The target was a ROK family protein from Klebsiella, possibly just one domain of it, with this sequence: MVLGVSLSPDWLRGVVIKNGQTIFRTQLLAPVDYRLIVESISQMLLRIKNTYGSLSTVGICSLYGSSLPCTSEKTSKFNIEDEITKKTAIPCKMFSPAFVILSNSCEDMLSELKGVIMSAVVDYCCDLCIAHKNEPYENFYNTNNLVWSQRNLYHQELIDEFLPECEHCGRRCVQHFIPISSIQRHYSHRSGLNKNFLEIFQLVAHGDNTSLTLYRVWIDQLARSLYEPILFFKPKILILSGLATIPLDFLYNLKSRLSYYLKNNELPDIVASHHDDYLFAHYTALASHKKTKQPSTIQW

Its binding site combined a hydrophobic patch on a helix with nearby strands and loops bearing both oily and polar side chains. The starting design was a minibinder of 79 residues: MVEKIAELIFEYFKEKEDIELRAAGYIFANHFERVAYAEGNGDDLSREELIEKLEKLIEKYPEKFKKDLREFLKSFKER

In silico complex, binder last:
């Protein structure tokens, strides 16, 4: 019996799987900081043990685009795996969102596909993972997402003059412009109003000029961020997941811009994961009992 | 010049048969860009300063990739 946990700015969600079947699902509003997150997961684990019996492992998947929230301590270097294991005596492992999509997909749906499979998660995070010969690469060289989130989007197209540059690098990087938090930030900057991504996507559907302009620029920048890894790894299939895939025309618009940047090169088969609030928690539970190869570590 | 070097790294590694080597090359190009802009505007750095950053970055990689990364750098220096 295994627990999978997904962490996002909106929700902390848990899924318990026994013998390949979901036996329990739970959610709570995202705790405001790291210590409350650890406490919430620890209490959830203890409650599950008391109700359903022993857990063999727990997996955690973070959909945050950055470090987990911490209200006070800049020097606090937390290892959530160690803290949960110490508190509960249950083995705990973190997984990347793009990896858990591939781990489940390679086993169930794509097990006989030859070549490269690519998973991109566009949520509050930007995450990228590849699999080859049905072996997904988790934490490739101890670097998340092939360092894709730090890739600069060089200026070769007109840019909406109201889009601010990244405060961290002073340039245009994937992590700054692509996550749904970036859409929310850019909307607030341009409009003076705070709206969540669902409200913004609804405004796009109604033809609001501000929202439509931001959405079109965002789709183009997403295509620019993806065409290079597509050219480099030549995947047969690209699986897109995360809250960014909610708009009905997302795949159509993305394919159109990707075709523009790829020119005469072959477009992978592009599919979106189904929309389920528990998708990442579920796939993380499935991944948590599997053994995966660890690549060599790059020392930073 | 930073963008040009990153493009040359991509071109050098994108056709390598070993997918782990291709991934290391992709990571290397992205890390080089980060390092080039970490302390200021990398576009103001000289060719010699960029080569030094490449040399230092290569030494952080697993030994099995260093041969190919060094071969890239030698190729770049000869340009």
């Amino acid at each position: 019996m295994v627990l999978g946990v997904s962490l996002s700015p909106d929700w902390l969600r848990g899924v318990v799987i026994k013998n390949g079947q979901t036996i329990f699902r739970t959610q709570l509003l995202a705790p405001v900081d790291y210590r409350l997150i650890v406490e919430s997961i620890s209490q959830m684990l203890l409650r599950i043990k008391n109700t359903y019996g022993s857990l063999s492992t727990v997996g955690i998947c973070s959909l945050y685009g950055s470090s987990l929230p911490c209200t006070s301590e800049k020097t606090s270097k937390f290892n959530i795996e160690d803290e949960i294991t110490k508190k509960t005596a249950i083995p705990c492992k973190m997984f990347s969102p793009a990896f858990v999509i591939l781990s489940n997909s390679c086993e169930d749906m794509l097990s006989e596909l030859k070549g490269v499979i690519m998973s991109a998660v566009v949520d509050y995070c930007c995450d990228l993972c590849i699999a080859h010969k049905n072996e997904p690469y988790e934490n490739f060289y101890n670097t998340n997402n092939l360092v894709w989130s730090q890739r600069n989007l060089y200026h070769q197209e007109l840019i909406d003059e109201f889009l601010p540059e990244c405060e961290h690098c002073g340039r245009r990087c994937v992590q700054h412009f692509i996550p749904i938090s970036s859409i929310q930030r850019h909307y607030s900057h341009r409009s003076g109003l705070n709206k969540n991504f669902l409200e913004i996507f609804q405004l796009v559907a109604h033809g609001d000029n501000t929202s439509l302009t931001l959405y079109r620029v965002w789709i183009d920048q997403l295509a620019r961020s993806l065409y290079e890894p597509i050219l480099f790894f030549k995947p047969k299939i690209l699986i897109l997941s995360g809250l960014a895939t909610i708009p009905l025309d997302f795949l159509y618009n993305l394919k159109s811009r990707l075709s523009y940047y790829l020119k005469n090169n072959e477009l992978p088969d592009i599919v979106a994961s189904h929309h389920d609030d528990y998708l990442f928690a579920h796939y993380t539970a499935l991944a948590s009992h599997k053994k995966t190869k660890q690549p060599s570590t790059i020392q930073w | 010049m930073v963008e040009k070097i990153a493009e040359l790294i991509f071109e050098y590694f994108k056709e390598k048969e070993d997918i782990e080597l291709r991934a290391a090359g992709y990571i290397f190009a992205n890390h080089f860009e980060r390092v080039a802009y970490a302390e200021g505007n990398g576009d103001d750095l000289s060719r010699e300063e960029l080569i030094e950053k490449l040399e230092k970055l290569i030494e952080k990689y697993p030994e099995k990739f260093k041969k190919d990364l060094r071969e890239f750098l030698k190729s770049f220096k000869e340009r």

Nothing here was measured; all structures and binding outcomes were computational predictions.

The binder's second helix supplied most of the starting interface, with Tyr26 lying against the target's Leu146, Pro229, Phe232 and Phe233. Each round edited the best design so far, called the reference, and was judged against it.

Round one changed isoleucine 19 to valine and histidine 31 to phenylalanine. The isoleucine had touched the target's Ile130, His132 and Phe233, and the histidine its Val147 and Trp300. For this variant, the predicted strength of binding persisted, and the reference stayed. The valine met the target's Val116 and His132, while the phenylalanine kept the histidine's partners, suggesting that both positions tolerated similarly shaped replacements.

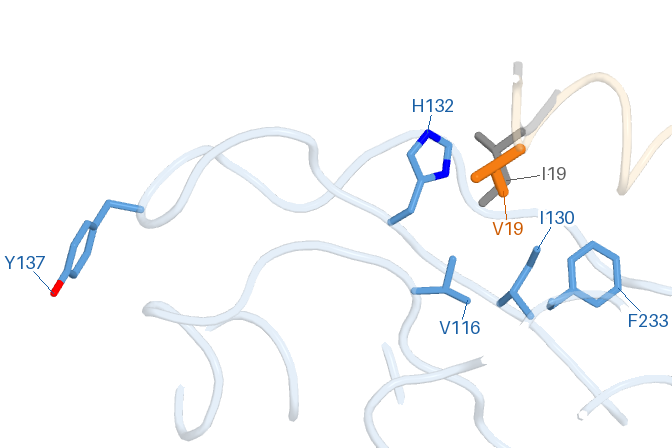
Isoleucine 19 (gray) to valine (orange), with target residues including Val116, Ile130, His132 and Phe233 in blue. The close-ups each come from a single predicted structure, whose polar contacts are dashed; the discussion ignores those that don't recur across predictions.

Round two changed isoleucine 19 to lysine and isoleucine 27 to leucine. The latter position had rested against the target's Leu146, Val147 and Ile298. With these edits, the complex was expected to be less stable. The binder shifted, its lysine forming a salt bridge with target Glu135 and its leucine touching target Leu146 and Trp300. Lost hydrophobic contacts, including those to target Ile298, may have outweighed the new charge pair.

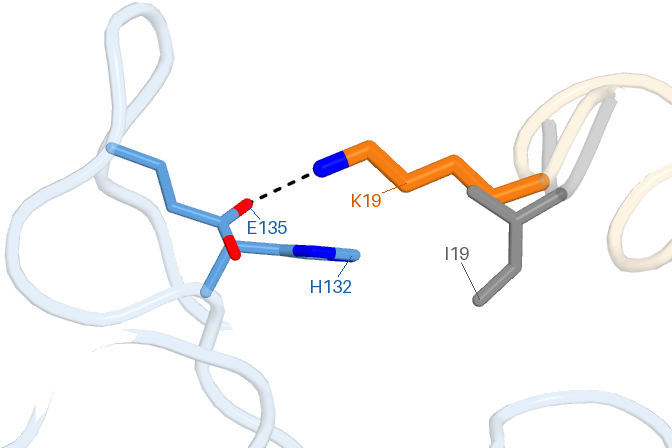
Isoleucine 19 to lysine near target His132 and Glu135, with the old binder laid onto the new pose.

Round three took glutamate 20 to tryptophan and asparagine 30 to glutamine. The glutamate had grazed the target's Phe140 and Tyr141; the asparagine had hydrogen-bonded to the backbone of target Leu146. Once edited, the binder was predicted to hold the target more loosely. The tryptophan reached target His132 and Glu135, while the glutamine stayed against target Val147 and Arg151 but lost the hydrogen bond. Its extra length may have misplaced the amide, though either edit could have been responsible.

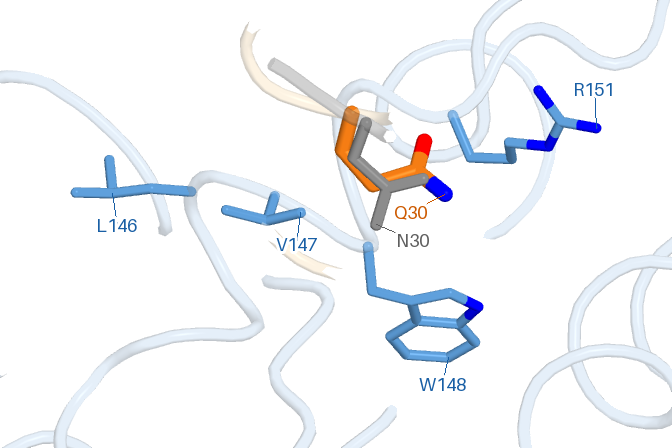
Asparagine 30 to glutamine beside target Leu146, Val147, Trp148 and Arg151.

Round four paired isoleucine 19 to methionine with glutamate 20 to tryptophan, replacing residues that had lain by target His132 and Phe140, respectively. Predicted affinity for the target worsened sharply. The binder could not be placed reliably, so no contacts explained the loss. Tryptophan 20 had now appeared in two losing variants, hinting that its bulk was unwelcome.

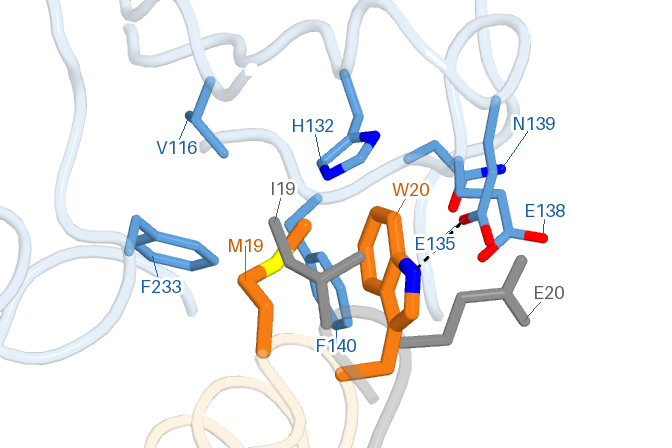
Isoleucine 19 to methionine and glutamate 20 to tryptophan, near target His132, Glu135, Phe140 and Phe233.

Round five changed isoleucine 27 to tryptophan and arginine 34 to tyrosine. The isoleucine had sat against the target's Leu146 loop, and the arginine against its Gln150 and Trp300. Computed affinity afterward stood far below that of the reference. No dependable arrangement emerged; perhaps the rigid rings crowded the helix's binding face.

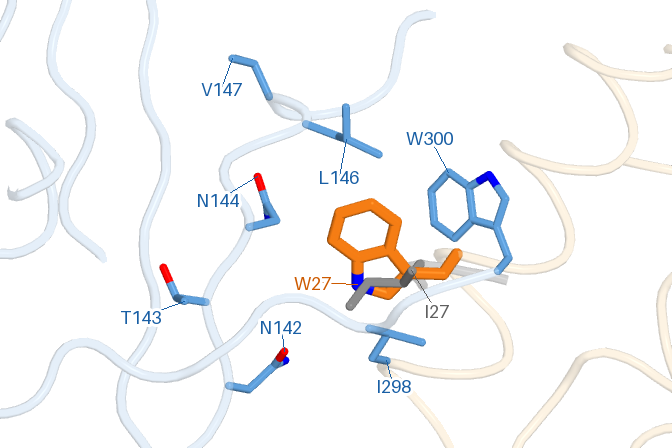
Isoleucine 27 to tryptophan among target Leu146, Val147, Ile298 and Trp300.

Round six changed phenylalanine 13 to isoleucine and glutamate 33 to histidine. The phenylalanine had brushed target Phe232; the glutamate had made a salt bridge to target Arg151 and a hydrogen bond to target Tyr154. The variant's predicted affinity was maintained, and neither edit was kept. The isoleucine settled against target Phe232, and the histidine hydrogen-bonded to target Asn152 and touched target Cys169. These new contacts plausibly offset the lost ones.

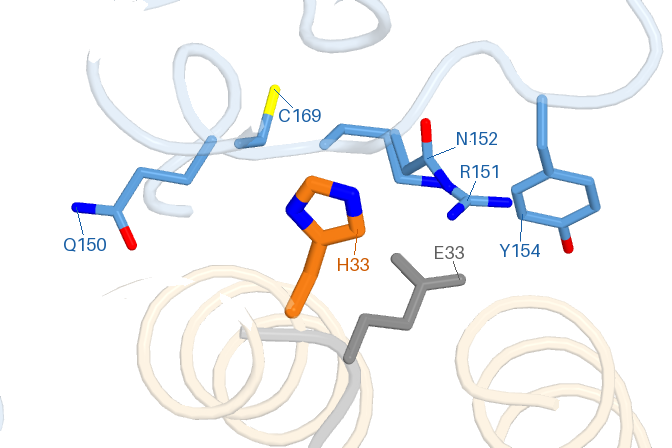
Glutamate 33 to histidine, with target Arg151, Asn152, Tyr154 and Cys169.

Round seven combined phenylalanine 10 to valine with glutamate 33 to leucine. The ring had lain against the target's Arg151, Glu228 and Phe232, and the glutamate had paired with that same arginine. Modelled binding strength shrank greatly, leaving no trustworthy pose. Valine may have been too short, and leucine could offer none of the polar bonds that glutamate or histidine had made.

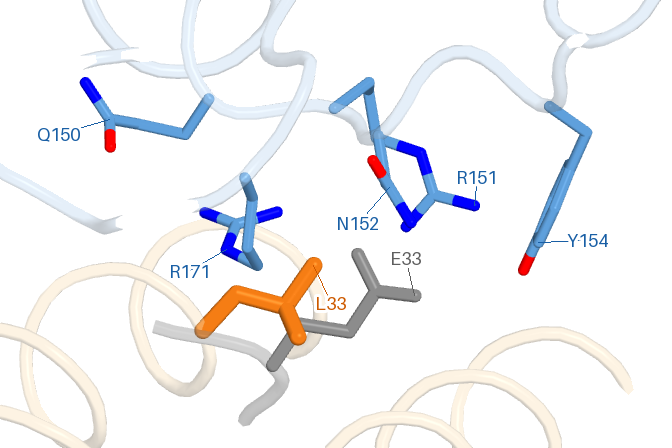
Glutamate 33 to leucine near target Arg151, Asn152 and Tyr154.

Round eight made a single edit, alanine 24 to leucine, at a position with no lasting target contact. The resulting complex was predicted to be less stable. Leucine found no steady partner either, and binder Leu57 lost touch with target Trp300. The larger side chain may have acted indirectly, by disturbing how the binder's helices fitted together.

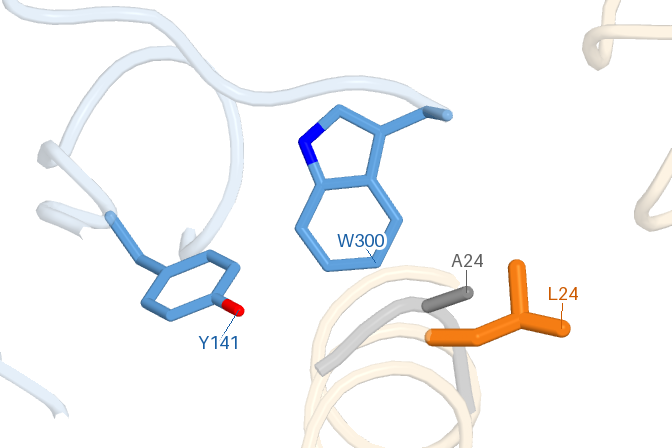
Alanine 24 to leucine, with target Tyr141 and Trp300.

Round nine changed glutamate 20 to leucine and arginine 22 to tyrosine. The glutamate had only skimmed the target, whereas the arginine had leaned on its Phe232. With both edits in place, the binder was expected to bind far more loosely. Its position was too uncertain to reveal why, although every variant replacing Glu20 with a hydrophobic residue had fared poorly.

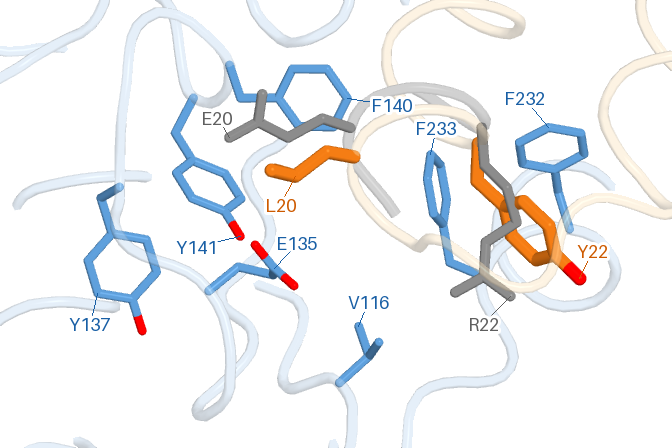
Glutamate 20 to leucine and arginine 22 to tyrosine, near target Phe140, Tyr141, Phe232 and Phe233.

Round ten changed only phenylalanine 10 to leucine, replacing the ring that touched target Arg151, Glu228 and Phe232. Predicted affinity improved, and this variant became the reference. Leucine kept the contacts with target Glu228 and Phe232 but left the arginine, while binder Glu3 gained a hydrogen bond to target His155. A smaller, still hydrophobic side chain may have let the first helix settle more comfortably.

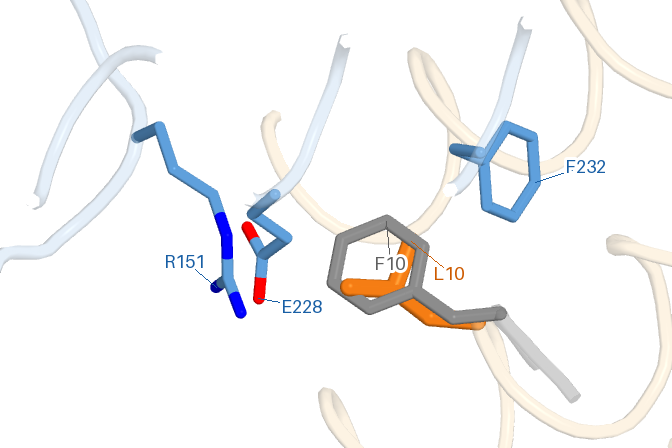
Phenylalanine 10 to leucine beside target Arg151, Glu228 and Phe232.

Round eleven took leucine 10 to histidine and alanine 23 to lysine. The leucine had touched target Glu228 and Phe232, and the alanine target Phe233. Modelled affinity fell far below that of the reference, with no credible placement of the binder. Both edits brought polar groups to an oily patch, where burying lysine's charge would probably have been especially costly.

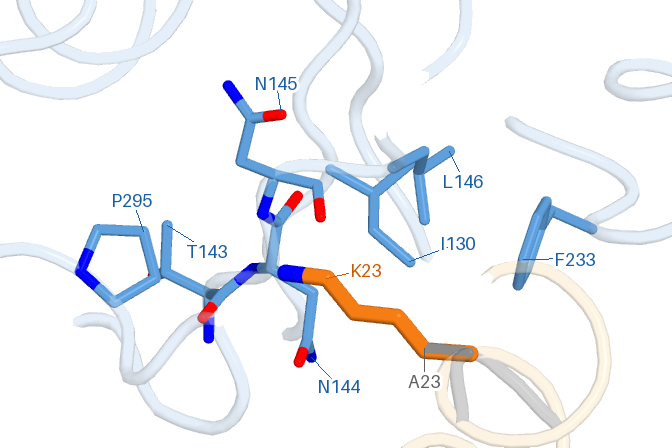
Alanine 23 to lysine near target Asn144, Leu146 and Phe233, with the variant laid onto the earlier design's pose.

Round twelve changed alanine 6 to tyrosine and isoleucine 27 to asparagine. The alanine had scarcely reached target Arg151, and the isoleucine now lay on target Leu146 and Val147. The variant's predicted affinity increased, and both edits were carried forward. Tyrosine hydrogen-bonded to target Arg151 and Glu228. Asparagine stayed against target Leu146 and bonded to the backbone of target Asn145. Loops often leave backbone groups available to an amide, which may explain that fit, but the edits' contributions could not be separated.

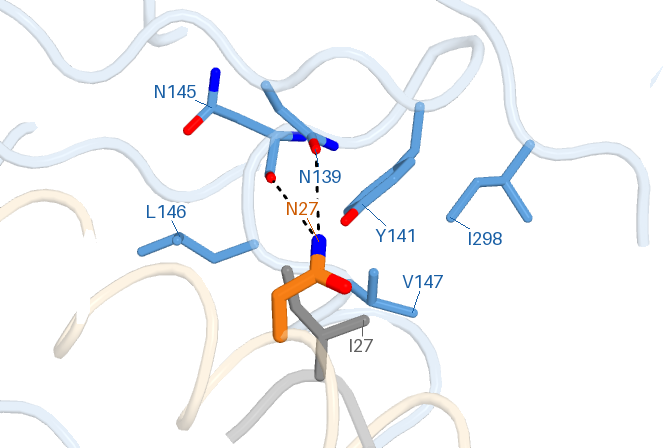
Isoleucine 27 to asparagine alongside target Asn145, Leu146, Val147 and Ile298.

Round thirteen changed arginine 22 to serine and alanine 23 to valine. In the reference, the arginine hydrogen-bonded to the backbone of target Phe232, and the alanine touched target Phe233. Computed binding strength grew, making this the new reference. Serine rested on target Phe232, valine reached target Asn144, Leu146 and Phe233, and binder Glu15 gained a salt bridge to target Lys234. Binder Tyr6 and Leu10 lost contact with target Glu228. Valine plausibly filled spare space, although serine may have helped too.

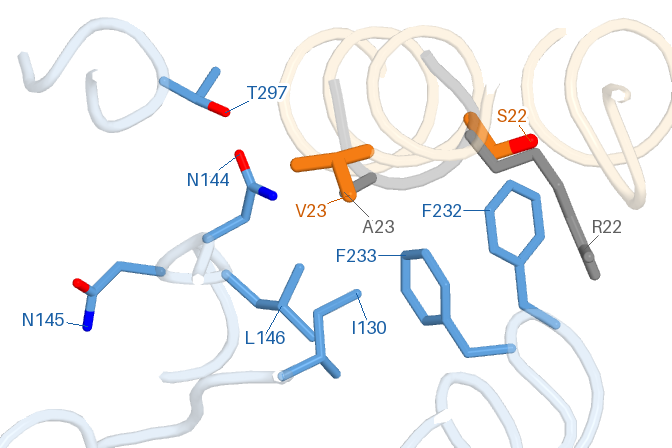
Arginine 22 to serine and alanine 23 to valine, with target Asn144, Leu146, Phe232 and Phe233.

Round fourteen changed tyrosine 26 to glutamine and asparagine 27 to serine. The tyrosine had covered the hydrophobic patch, and the asparagine by now bonded to the target backbone at Asn145 and Val147. With these replacements, the complex was expected to be much less stable. No reliable structure resulted, but removing the ring and shortening its polar neighbor probably stripped the center of the interface.

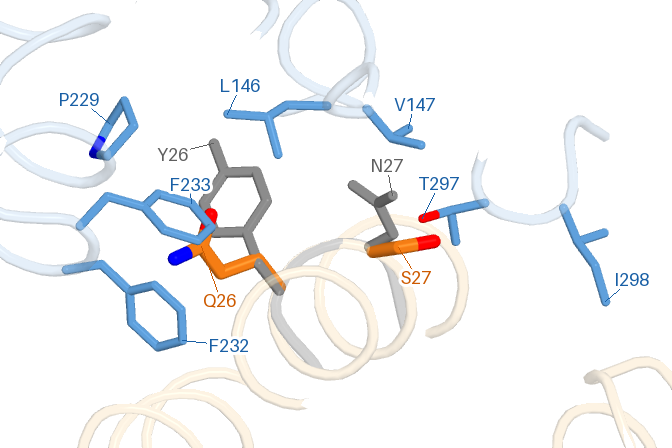
Tyrosine 26 to glutamine and asparagine 27 to serine, laid onto the earlier pose near target Leu146, Val147, Pro229, Phe232 and Phe233.

Round fifteen took asparagine 27 to histidine and leucine 57 to alanine. The asparagine had held the target's backbone, and the leucine had touched its Trp300. Thus altered, the binder was predicted to bind more loosely. Histidine contacted target Asn145, Val147, Ile298 and Trp300 without the backbone bonds, and alanine hardly reached that tryptophan. Binder Val23 also parted from target Asn144 and Leu146. The broader contact apparently failed to repay these losses.

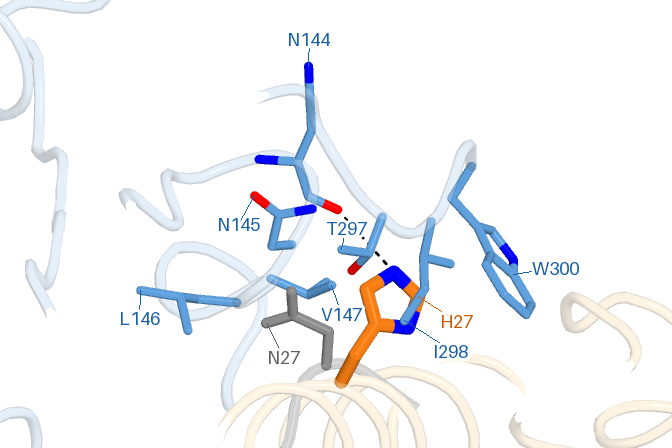
Asparagine 27 to histidine among target Asn145, Val147, Ile298 and Trp300.

Round sixteen changed tyrosine 6 to lysine and serine 22 to arginine. The tyrosine had hydrogen-bonded to target Arg151, and the serine had touched target Phe232. Predicted affinity worsened. Lysine paired with target Glu228 but sat near the like charge of target Arg151, while the restored arginine regained its backbone bond. Salt bridges from binder Glu3 and Glu33 to target Arg151, and from binder Glu15 to target Lys234, disappeared, which may account for the decline.

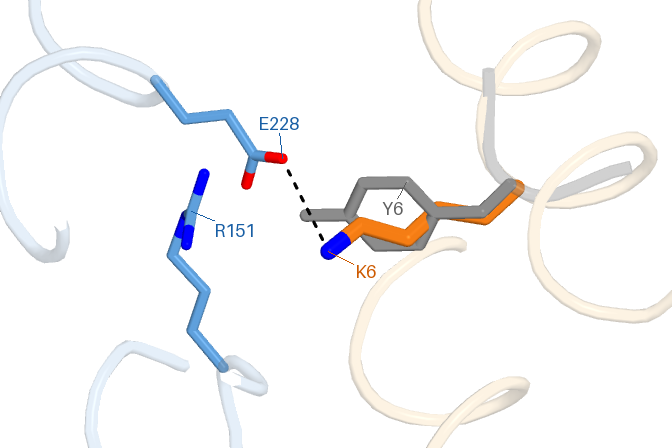
Tyrosine 6 to lysine, with target Arg151 and Glu228.

Round seventeen changed tyrosine 6 to arginine and alanine 24 to glycine. The tyrosine had lain against target Arg151; the alanine had no regular target partner. Computed affinity stood about level with that of the reference, which was retained. The new arginine formed a salt bridge with target Glu228 and lay against target Arg151 despite their shared charge, while binder Glu20 gained a hydrogen bond to target Asn144. Positive charge at position 6 therefore seemed tolerable in some settings.

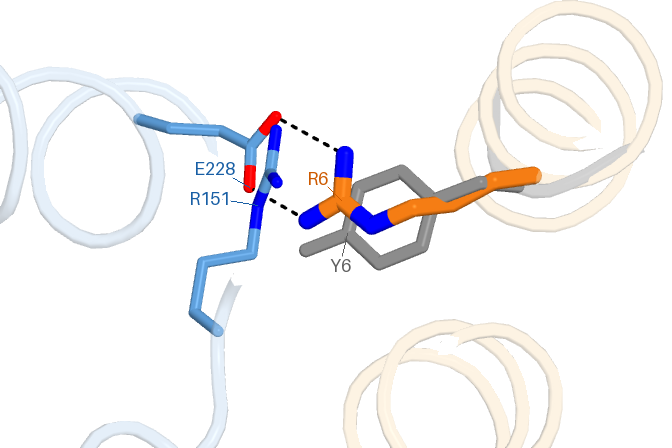
Tyrosine 6 to arginine, with target Arg151 and Glu228.

The best design overall came from round thirteen and ranked far above the start in predicted binding. It carried Tyr6, Leu10, Ser22, Val23 and Asn27, in this sequence: MVEKIYELILEYFKEKEDIELSVAGYNFANHFERVAYAEGNGDDLSREELIEKLEKLIEKYPEKFKKDLREFLKSFKER

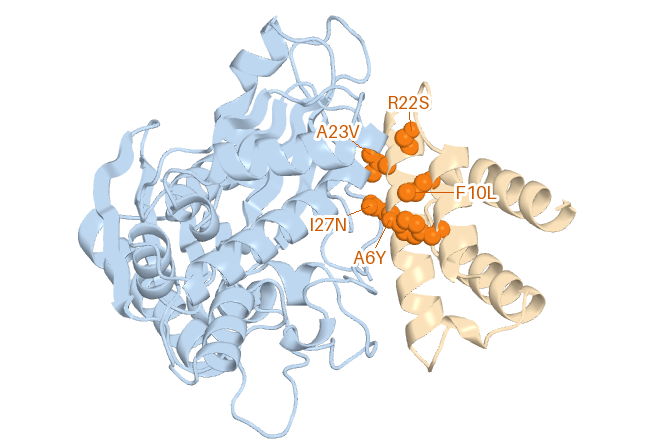
The whole final complex, with the target pale blue, the binder pale orange and side chains that differ from the start as orange spheres.

Taken together, the predictions favored a binder that covered the target's Leu146, Phe232 and Phe233 with well-sized hydrophobic groups: the ring of Tyr26, a compact valine at 23 and leucine at 10, with a small serine alongside at 22. Only the leucine's benefit was shown in isolation. Beside that patch, they favored short amides at binder positions 27 and 30, able to hydrogen-bond to the target's loop backbone. Around the edge, binder Glu3, Tyr6 and Glu33 gave target Arg151 polar partners, binder Glu15 paired with target Lys234, and binder His31, Arg34 and Leu57 lay against target Trp300.

The things to avoid were less certain, since most came from paired edits. The predictions disfavored variants with bulky side chains at binder positions 20, 24 or 27, polar groups at 10 and 23, or no ring at 26, and those that gave up hydrogen bonds to the target's loop backbone for a larger side chain.